Mutating a minibinder against a Campylobacter RelE/ParE family toxin

The surface that the binder covers is a mostly helical face in the N-terminal half of the target, edged by a strand and a loop, with a mix of charged, aliphatic and aromatic side chains. The target is a type II toxin-antitoxin system RelE/ParE family toxin from an unclassified Campylobacter, and the sequence may represent one domain. All structures and binding outcomes here are computed, and none comes from an assay.

Target sequence: MRKITYNSRFESEILGIVEFIARRDGFARAEKLYNEIYAKIAKIPYMPFAYRLDPMANDKNTRDLIYKGFVVPFYISSDKIEILGIYKANLWSGGQNYDMP

Starting binder, 93 residues: QSKLDKVLRRLLSYFPDQDPEDAEAFLPFLLRILRRQAFYAEDLLESTDDEEERKRLEEALRVIKEAIEEAIEQMAIIEEALAEEHRRRRRRQ

Each round mutates the template, meaning the best design so far, and is compared with it. Mutations always refer to the binder. The starting design cannot be placed reliably on the target, so its residues have no assignable contacts.

Round 1 introduces Ala23Lys, adding a long, positive side chain to helix 2. With it applied, binding is presumably reduced. The variant also lacks a dependable placement, leaving the cause unknown.

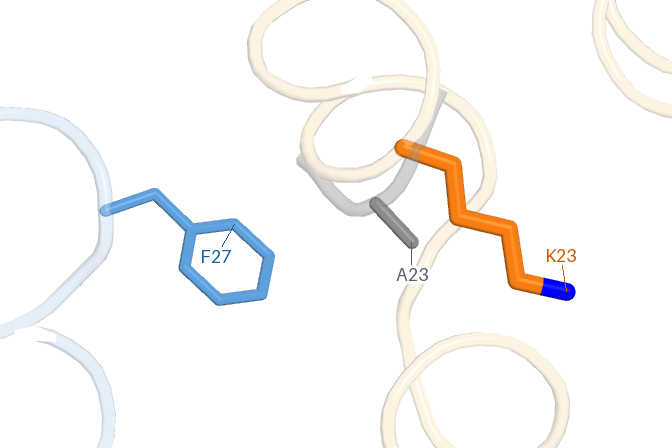
Ala23Lys near target Phe27, with the old side chain gray, the new one orange and target residues blue. These views use one predicted model apiece and draw its polar contacts as dashes; the text goes by what most predictions agree on, which may be fewer bonds.

Round 2 tests Arg10Gln, removing a positive charge from helix 1. Modeling suggests that the binder loses affinity. Its position remains uncertain, so no particular contact can be blamed.

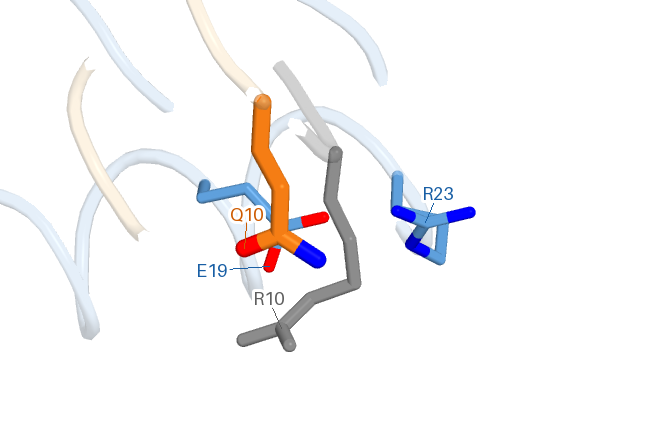
Arg10Gln with target Glu19 and Arg23.

Round 3 makes aromatic sites in helices 1 and 2 more polar through Tyr14Asn + Phe29His. The pair appears to compromise predicted binding. No clear interface emerges, and the two effects cannot be separated.

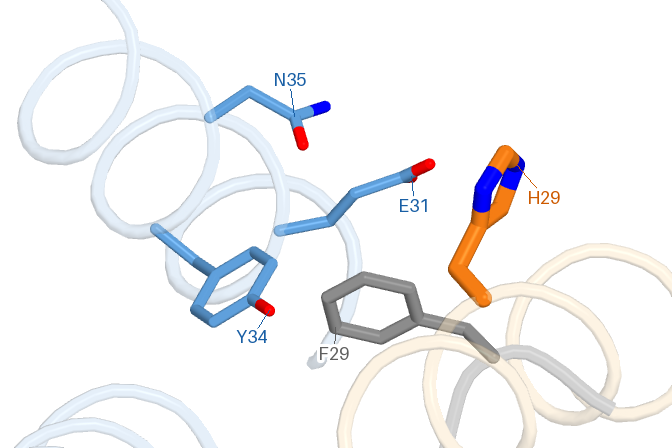
Phe29His with target Glu31, Tyr34 and Asn35.

Round 4 combines Tyr14Met + Phe26Tyr, exchanging a ring for a flexible chain in helix 1 and adding a hydroxyl in helix 2. Binding is expected to weaken, again without reliable contacts to explain it.

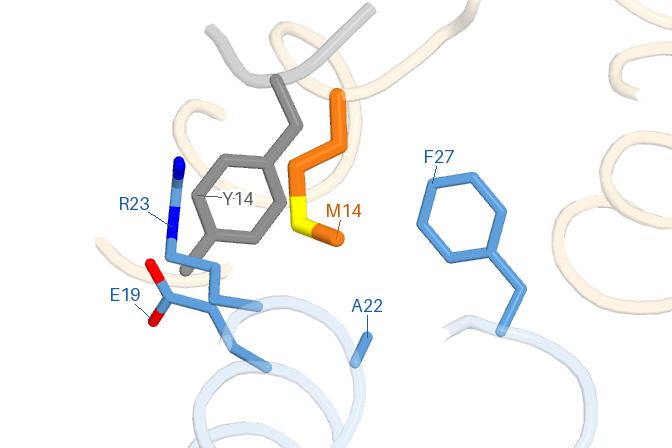
Tyr14Met with target Glu19, Ala22, Arg23 and Phe27.

Round 5 places an acid in helix 1 with Tyr14Glu. In the model, the binder roughly retains its affinity. Neither design docks convincingly, so this says little about what the position prefers.

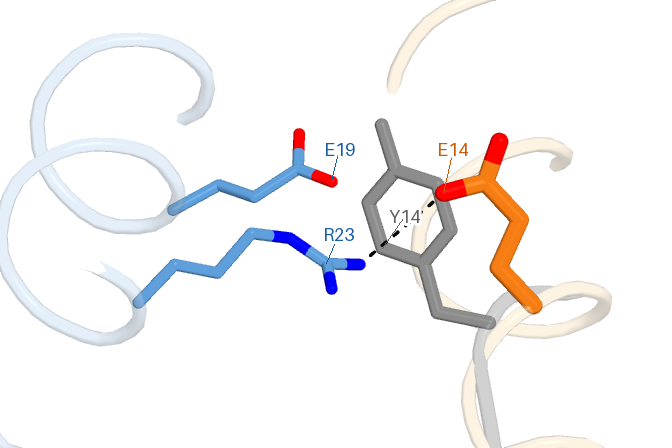
Tyr14Glu with target Glu19 and Arg23, the old binder superposed on the new pose.

Round 6 tests Phe26Tyr alone. It appears to impair predicted binding, and the placement stays unresolved. The added hydroxyl may therefore also have contributed to the loss in round 4.

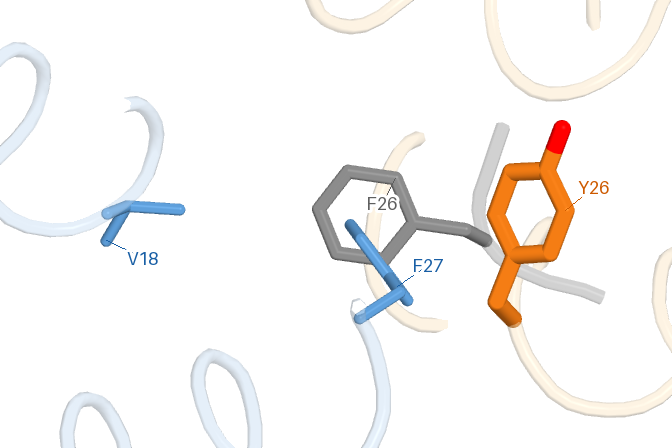
Phe26Tyr with target Val18 and Phe27.

Round 7 adds positive charge to helices 2 and 3 with Ile33Arg + Glu53Arg. Binding is presumably diminished, with no defined interface to show which mutation is responsible.

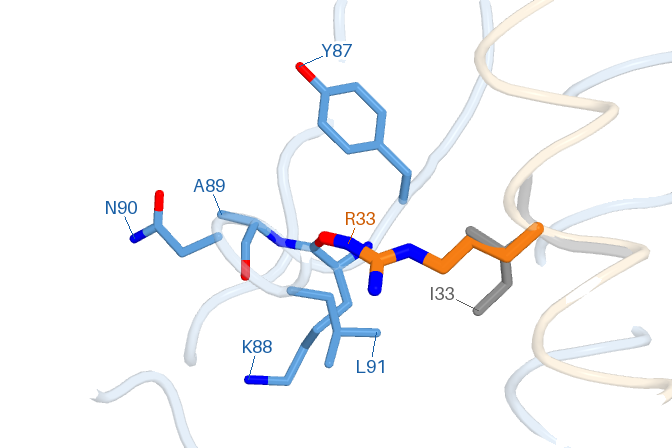
Ile33Arg with target residues Tyr87 through Leu91, the old binder superposed on the new pose.

Round 8 makes the same helix 3 site hydrophobic with Glu53Met. Modeled affinity falls, and the binder still has no settled position from which to infer why.

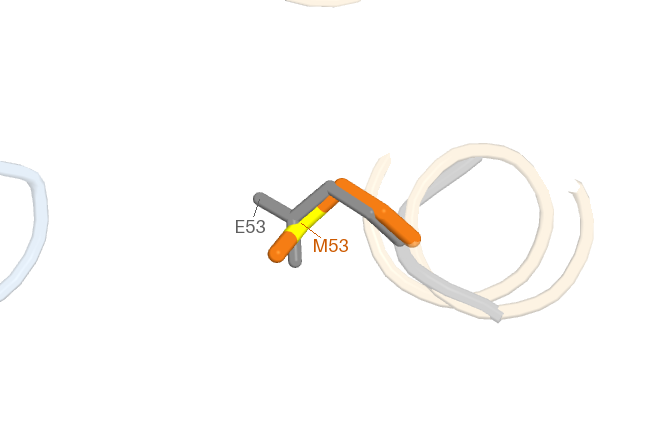
Glu53Met, the old binder superposed on the new pose, with no target residue close enough to draw.

Round 9 introduces Leu44Lys, trading a hydrophobic side chain in helix 2 for a positive one. The mutation appears to boost predicted binding and enters the template. The binder now adopts a credible pose, with Lys44 forming a salt bridge to target Glu82. A charge pair unavailable to leucine plausibly helps to fix its orientation.

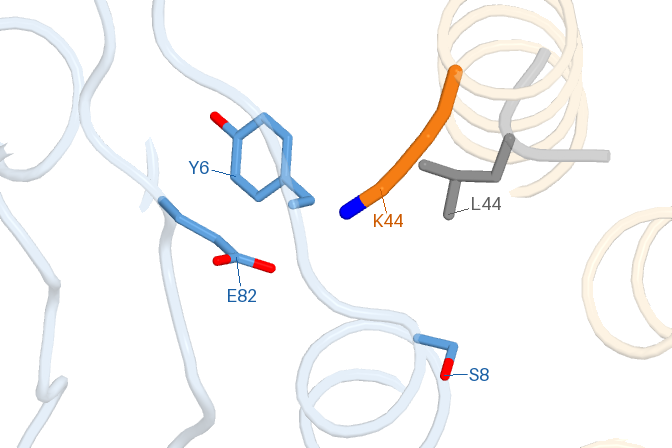
Leu44Lys with target Tyr6, Ser8 and Glu82.

Round 10 applies Tyr40Asn one turn earlier in helix 2, where the tyrosine rests against target Tyr6. Binding is predicted to be greatly enhanced, and the variant becomes the template. Asn40 hydrogen bonds to target Glu11, while binder Leu4 loses its packing against target Ser12. A compact amide that donates to the carboxylate probably fits here better than a bulky ring.

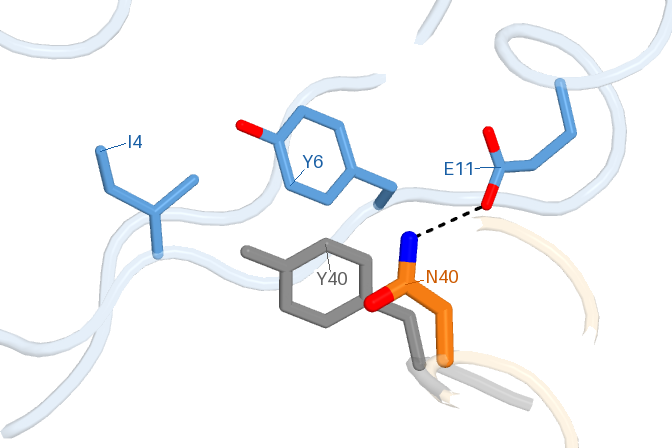
Tyr40Asn with target Ile4, Tyr6 and Glu11.

Round 11 tests Val7Ile + Phe29Tyr. Val7 in helix 1 contacts target Leu15, and Phe29 in helix 2 lies against target Glu31 and Tyr34. Modeling suggests a large loss of affinity, and the template stands. The variant can no longer be positioned reliably. Both mutations enlarge a packed side chain, so crowding is plausible, though either could be the cause.

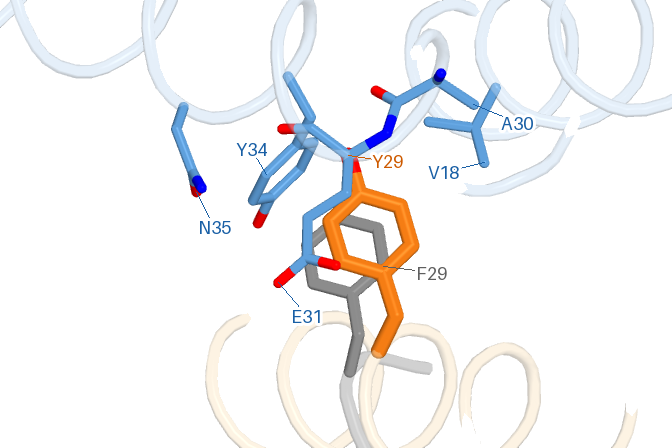
Phe29Tyr with target Val18, Ala30, Glu31, Tyr34 and Asn35, the variant superposed on the earlier design's pose.

Round 12 combines Leu4Arg + Glu52Ala. Leu4 in helix 1 only grazes target Ser12 and Leu15, and Glu52 in helix 3 has no lasting target contact. The pair appears to strengthen predicted binding, and both are carried forward. Arg4 forms a salt bridge with target Glu11 and packs against Leu15, while Ala52 remains out of contact. Binder Val7 gains packing on target Gly16, and binder Gln37 loses a hydrogen bond to target Glu11. Arginine's long hydrocarbon stem and charged tip would suit an acid beside a leucine, but its contribution is not isolated.

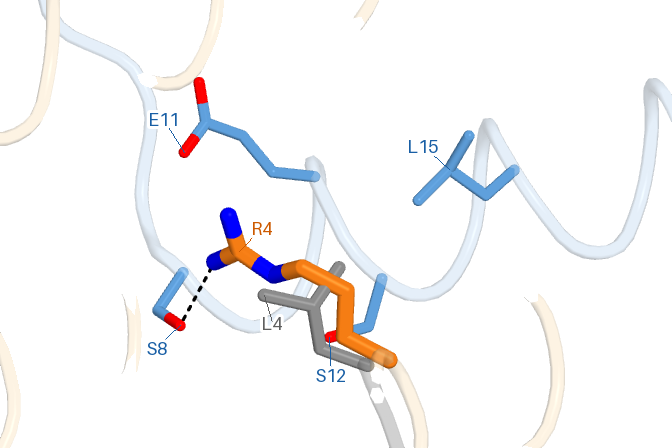
Leu4Arg with target Ser8, Glu11, Ser12 and Leu15.

Round 13 tests Tyr14Met alone, at a helix 1 site that now leans on target Arg23 and Phe27. Binding is presumably maintained, and the template keeps tyrosine. Met14 preserves both contacts and also reaches target Ala22, which suggests that a flexible nonpolar chain can stand in for the ring.

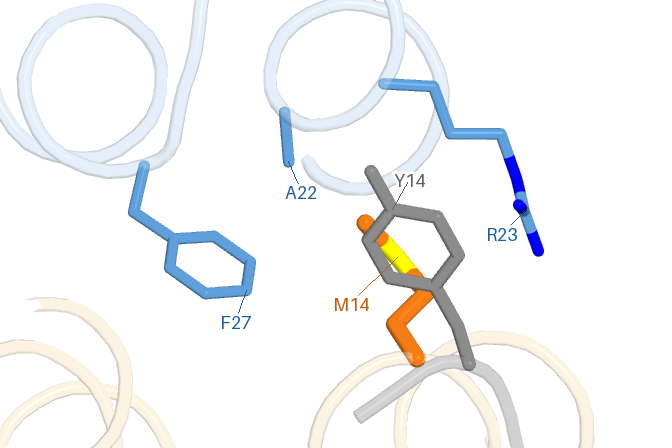
Tyr14Met with target Ala22, Arg23 and Phe27.

Round 14 introduces Arg36His + Glu79Gln. Arg36 in helix 2 hydrogen bonds to target Tyr34 and packs against Tyr34 and Tyr38, whereas Glu79 in helix 3 makes no persistent target contact. Modeling suggests a gain in affinity, and both mutations join the template. His36 sits against target Tyr6 and Tyr38, binder Arg32 gains a hydrogen bond to target Asn35, and Gln79 stays out of contact. A small ring may fit well among the tyrosines, although removing the negative charge at binder position 79 could also matter.

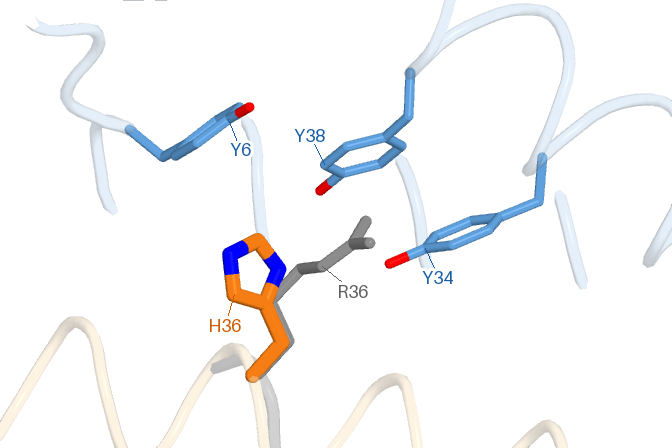
Arg36His with target Tyr6, Tyr34 and Tyr38.

Round 15 applies Phe26Gly + Gln37Arg, both in helix 2. Phe26 covers target Val18 and Phe27, while Gln37 hydrogen bonds to the backbone of target Glu11 and packs against Glu11 and Leu15. The pair appears to compromise predicted binding severely and is discarded. Gly26 only brushes Phe27, and Arg37 keeps the Glu11 contacts but loses Leu15. Binder Arg4 loses its salt bridge and its Leu15 packing, and binder Lys3 leaves target Ser12. New packing of binder Leu11 on target Leu15, and of binder Phe29 on target Val18 and Ala30, does not compensate. Removal of the ring and crowding near Arg4 are both plausible causes.

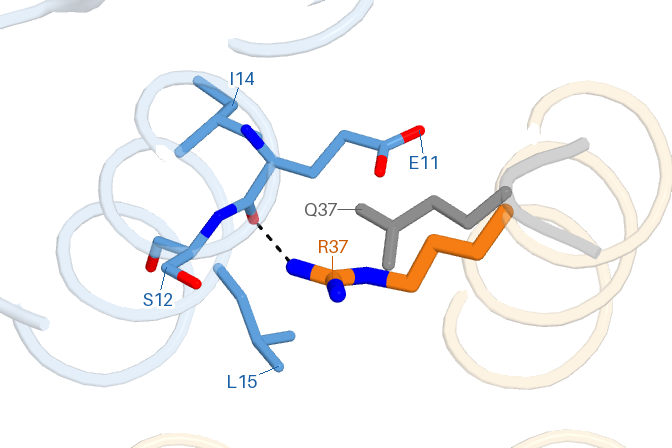
Gln37Arg with target Glu11, Ser12, Ile14 and Leu15.

Round 16 tests Ile33Pro in the middle of helix 2, where isoleucine contacts target Tyr34. Binding is expected to be much weaker, and the template is unchanged. The binder shifts, bringing Pro33 against target Glu11 and Leu15 and giving binder Phe29 a backbone hydrogen bond to target Tyr34. Arg4 loses its bonds to target Ser8 and Glu11, and Lys3 loses Ser12. Proline cannot donate a backbone hydrogen bond and probably distorts the helix, as well as giving up isoleucine's fit.

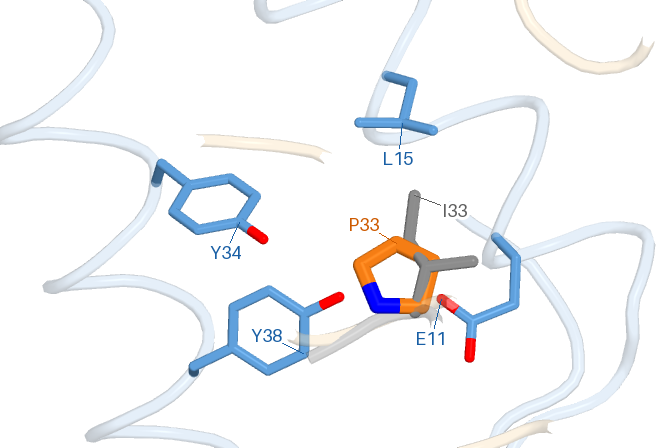
Ile33Pro with target Glu11, Leu15, Tyr34 and Tyr38, the old binder superposed on the new pose.

Round 17 replaces the same isoleucine, still against target Tyr34, through Ile33Tyr. Modeled affinity drops sharply, and the mutation is not kept. No dependable pose remains, possibly because the ring is too large. Together with proline, and less directly the paired arginine of round 7, this points to a site suited to a medium-sized aliphatic residue.

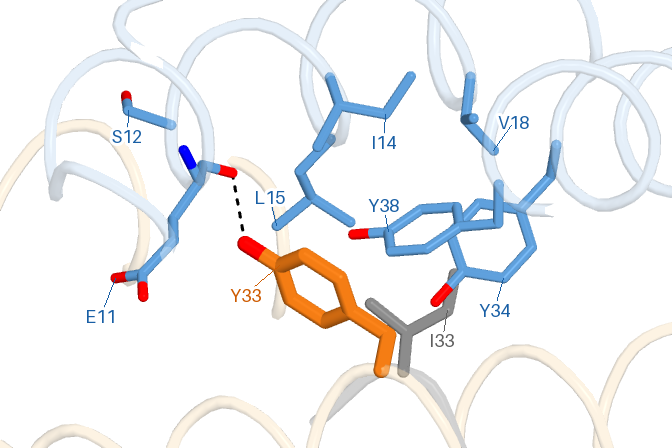
Ile33Tyr with target Glu11, Ser12, Ile14, Leu15, Val18, Tyr34 and Tyr38.

The best design overall is that of round 14, carrying Leu4Arg + Arg36His + Tyr40Asn + Leu44Lys + Glu52Ala + Glu79Gln. It has a confidently modeled interface and is predicted to bind far better than the starting design.

Final binder sequence: QSKRDKVLRRLLSYFPDQDPEDAEAFLPFLLRILRHQAFNAEDKLESTDDEAERKRLEEALRVIKEAIEEAIEQMAIIQEALAEEHRRRRRRQ

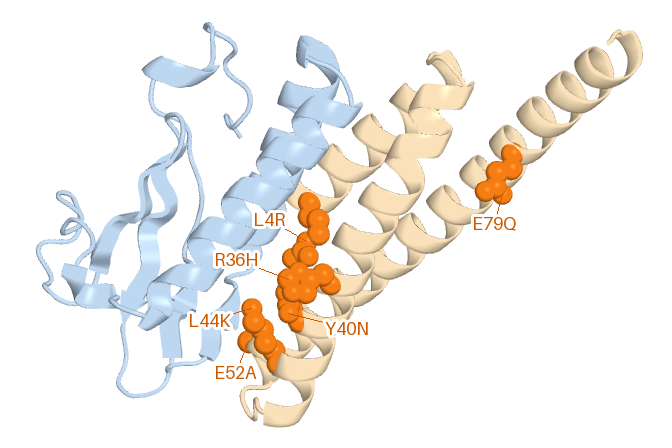
The final complex, with the target pale blue, the binder pale orange and side chains that differ from the start as orange spheres.

Against this target, the predictions favor an interface built from helices 1 and 2, with polar groups gathered around target Glu11. Binder Arg4 supplies a positive charge, Asn40 a small hydrogen-bonding amide and Gln37 a bond to the backbone. Lysine is favored at binder position 44, although in the final model it bonds to the backbone of target Tyr6 and no longer pairs with Glu82. Binder Arg10 and Arg32 meet two further target acids, Glu19 and Glu31. The Asn40 and Lys44 mutations have the firmest support, since each was tested alone.

For the rest of the face, the predictions favor closely fitted packing. Binder Val7 and Leu8 cover target Leu15, Phe26 covers Val18 and Phe27, Phe29 and Ile33 meet Tyr34, and His36 meets Tyr6 and Tyr38. Binder position 14 accepts tyrosine or methionine. They disfavor proline or tyrosine at position 33, tyrosine at 40 and, on weaker evidence from the unplaced starting design, tyrosine at 26 or glutamine at 10. Enlarging positions 7 and 29 together, or combining glycine at 26 with arginine at 37, is also predicted to be costly.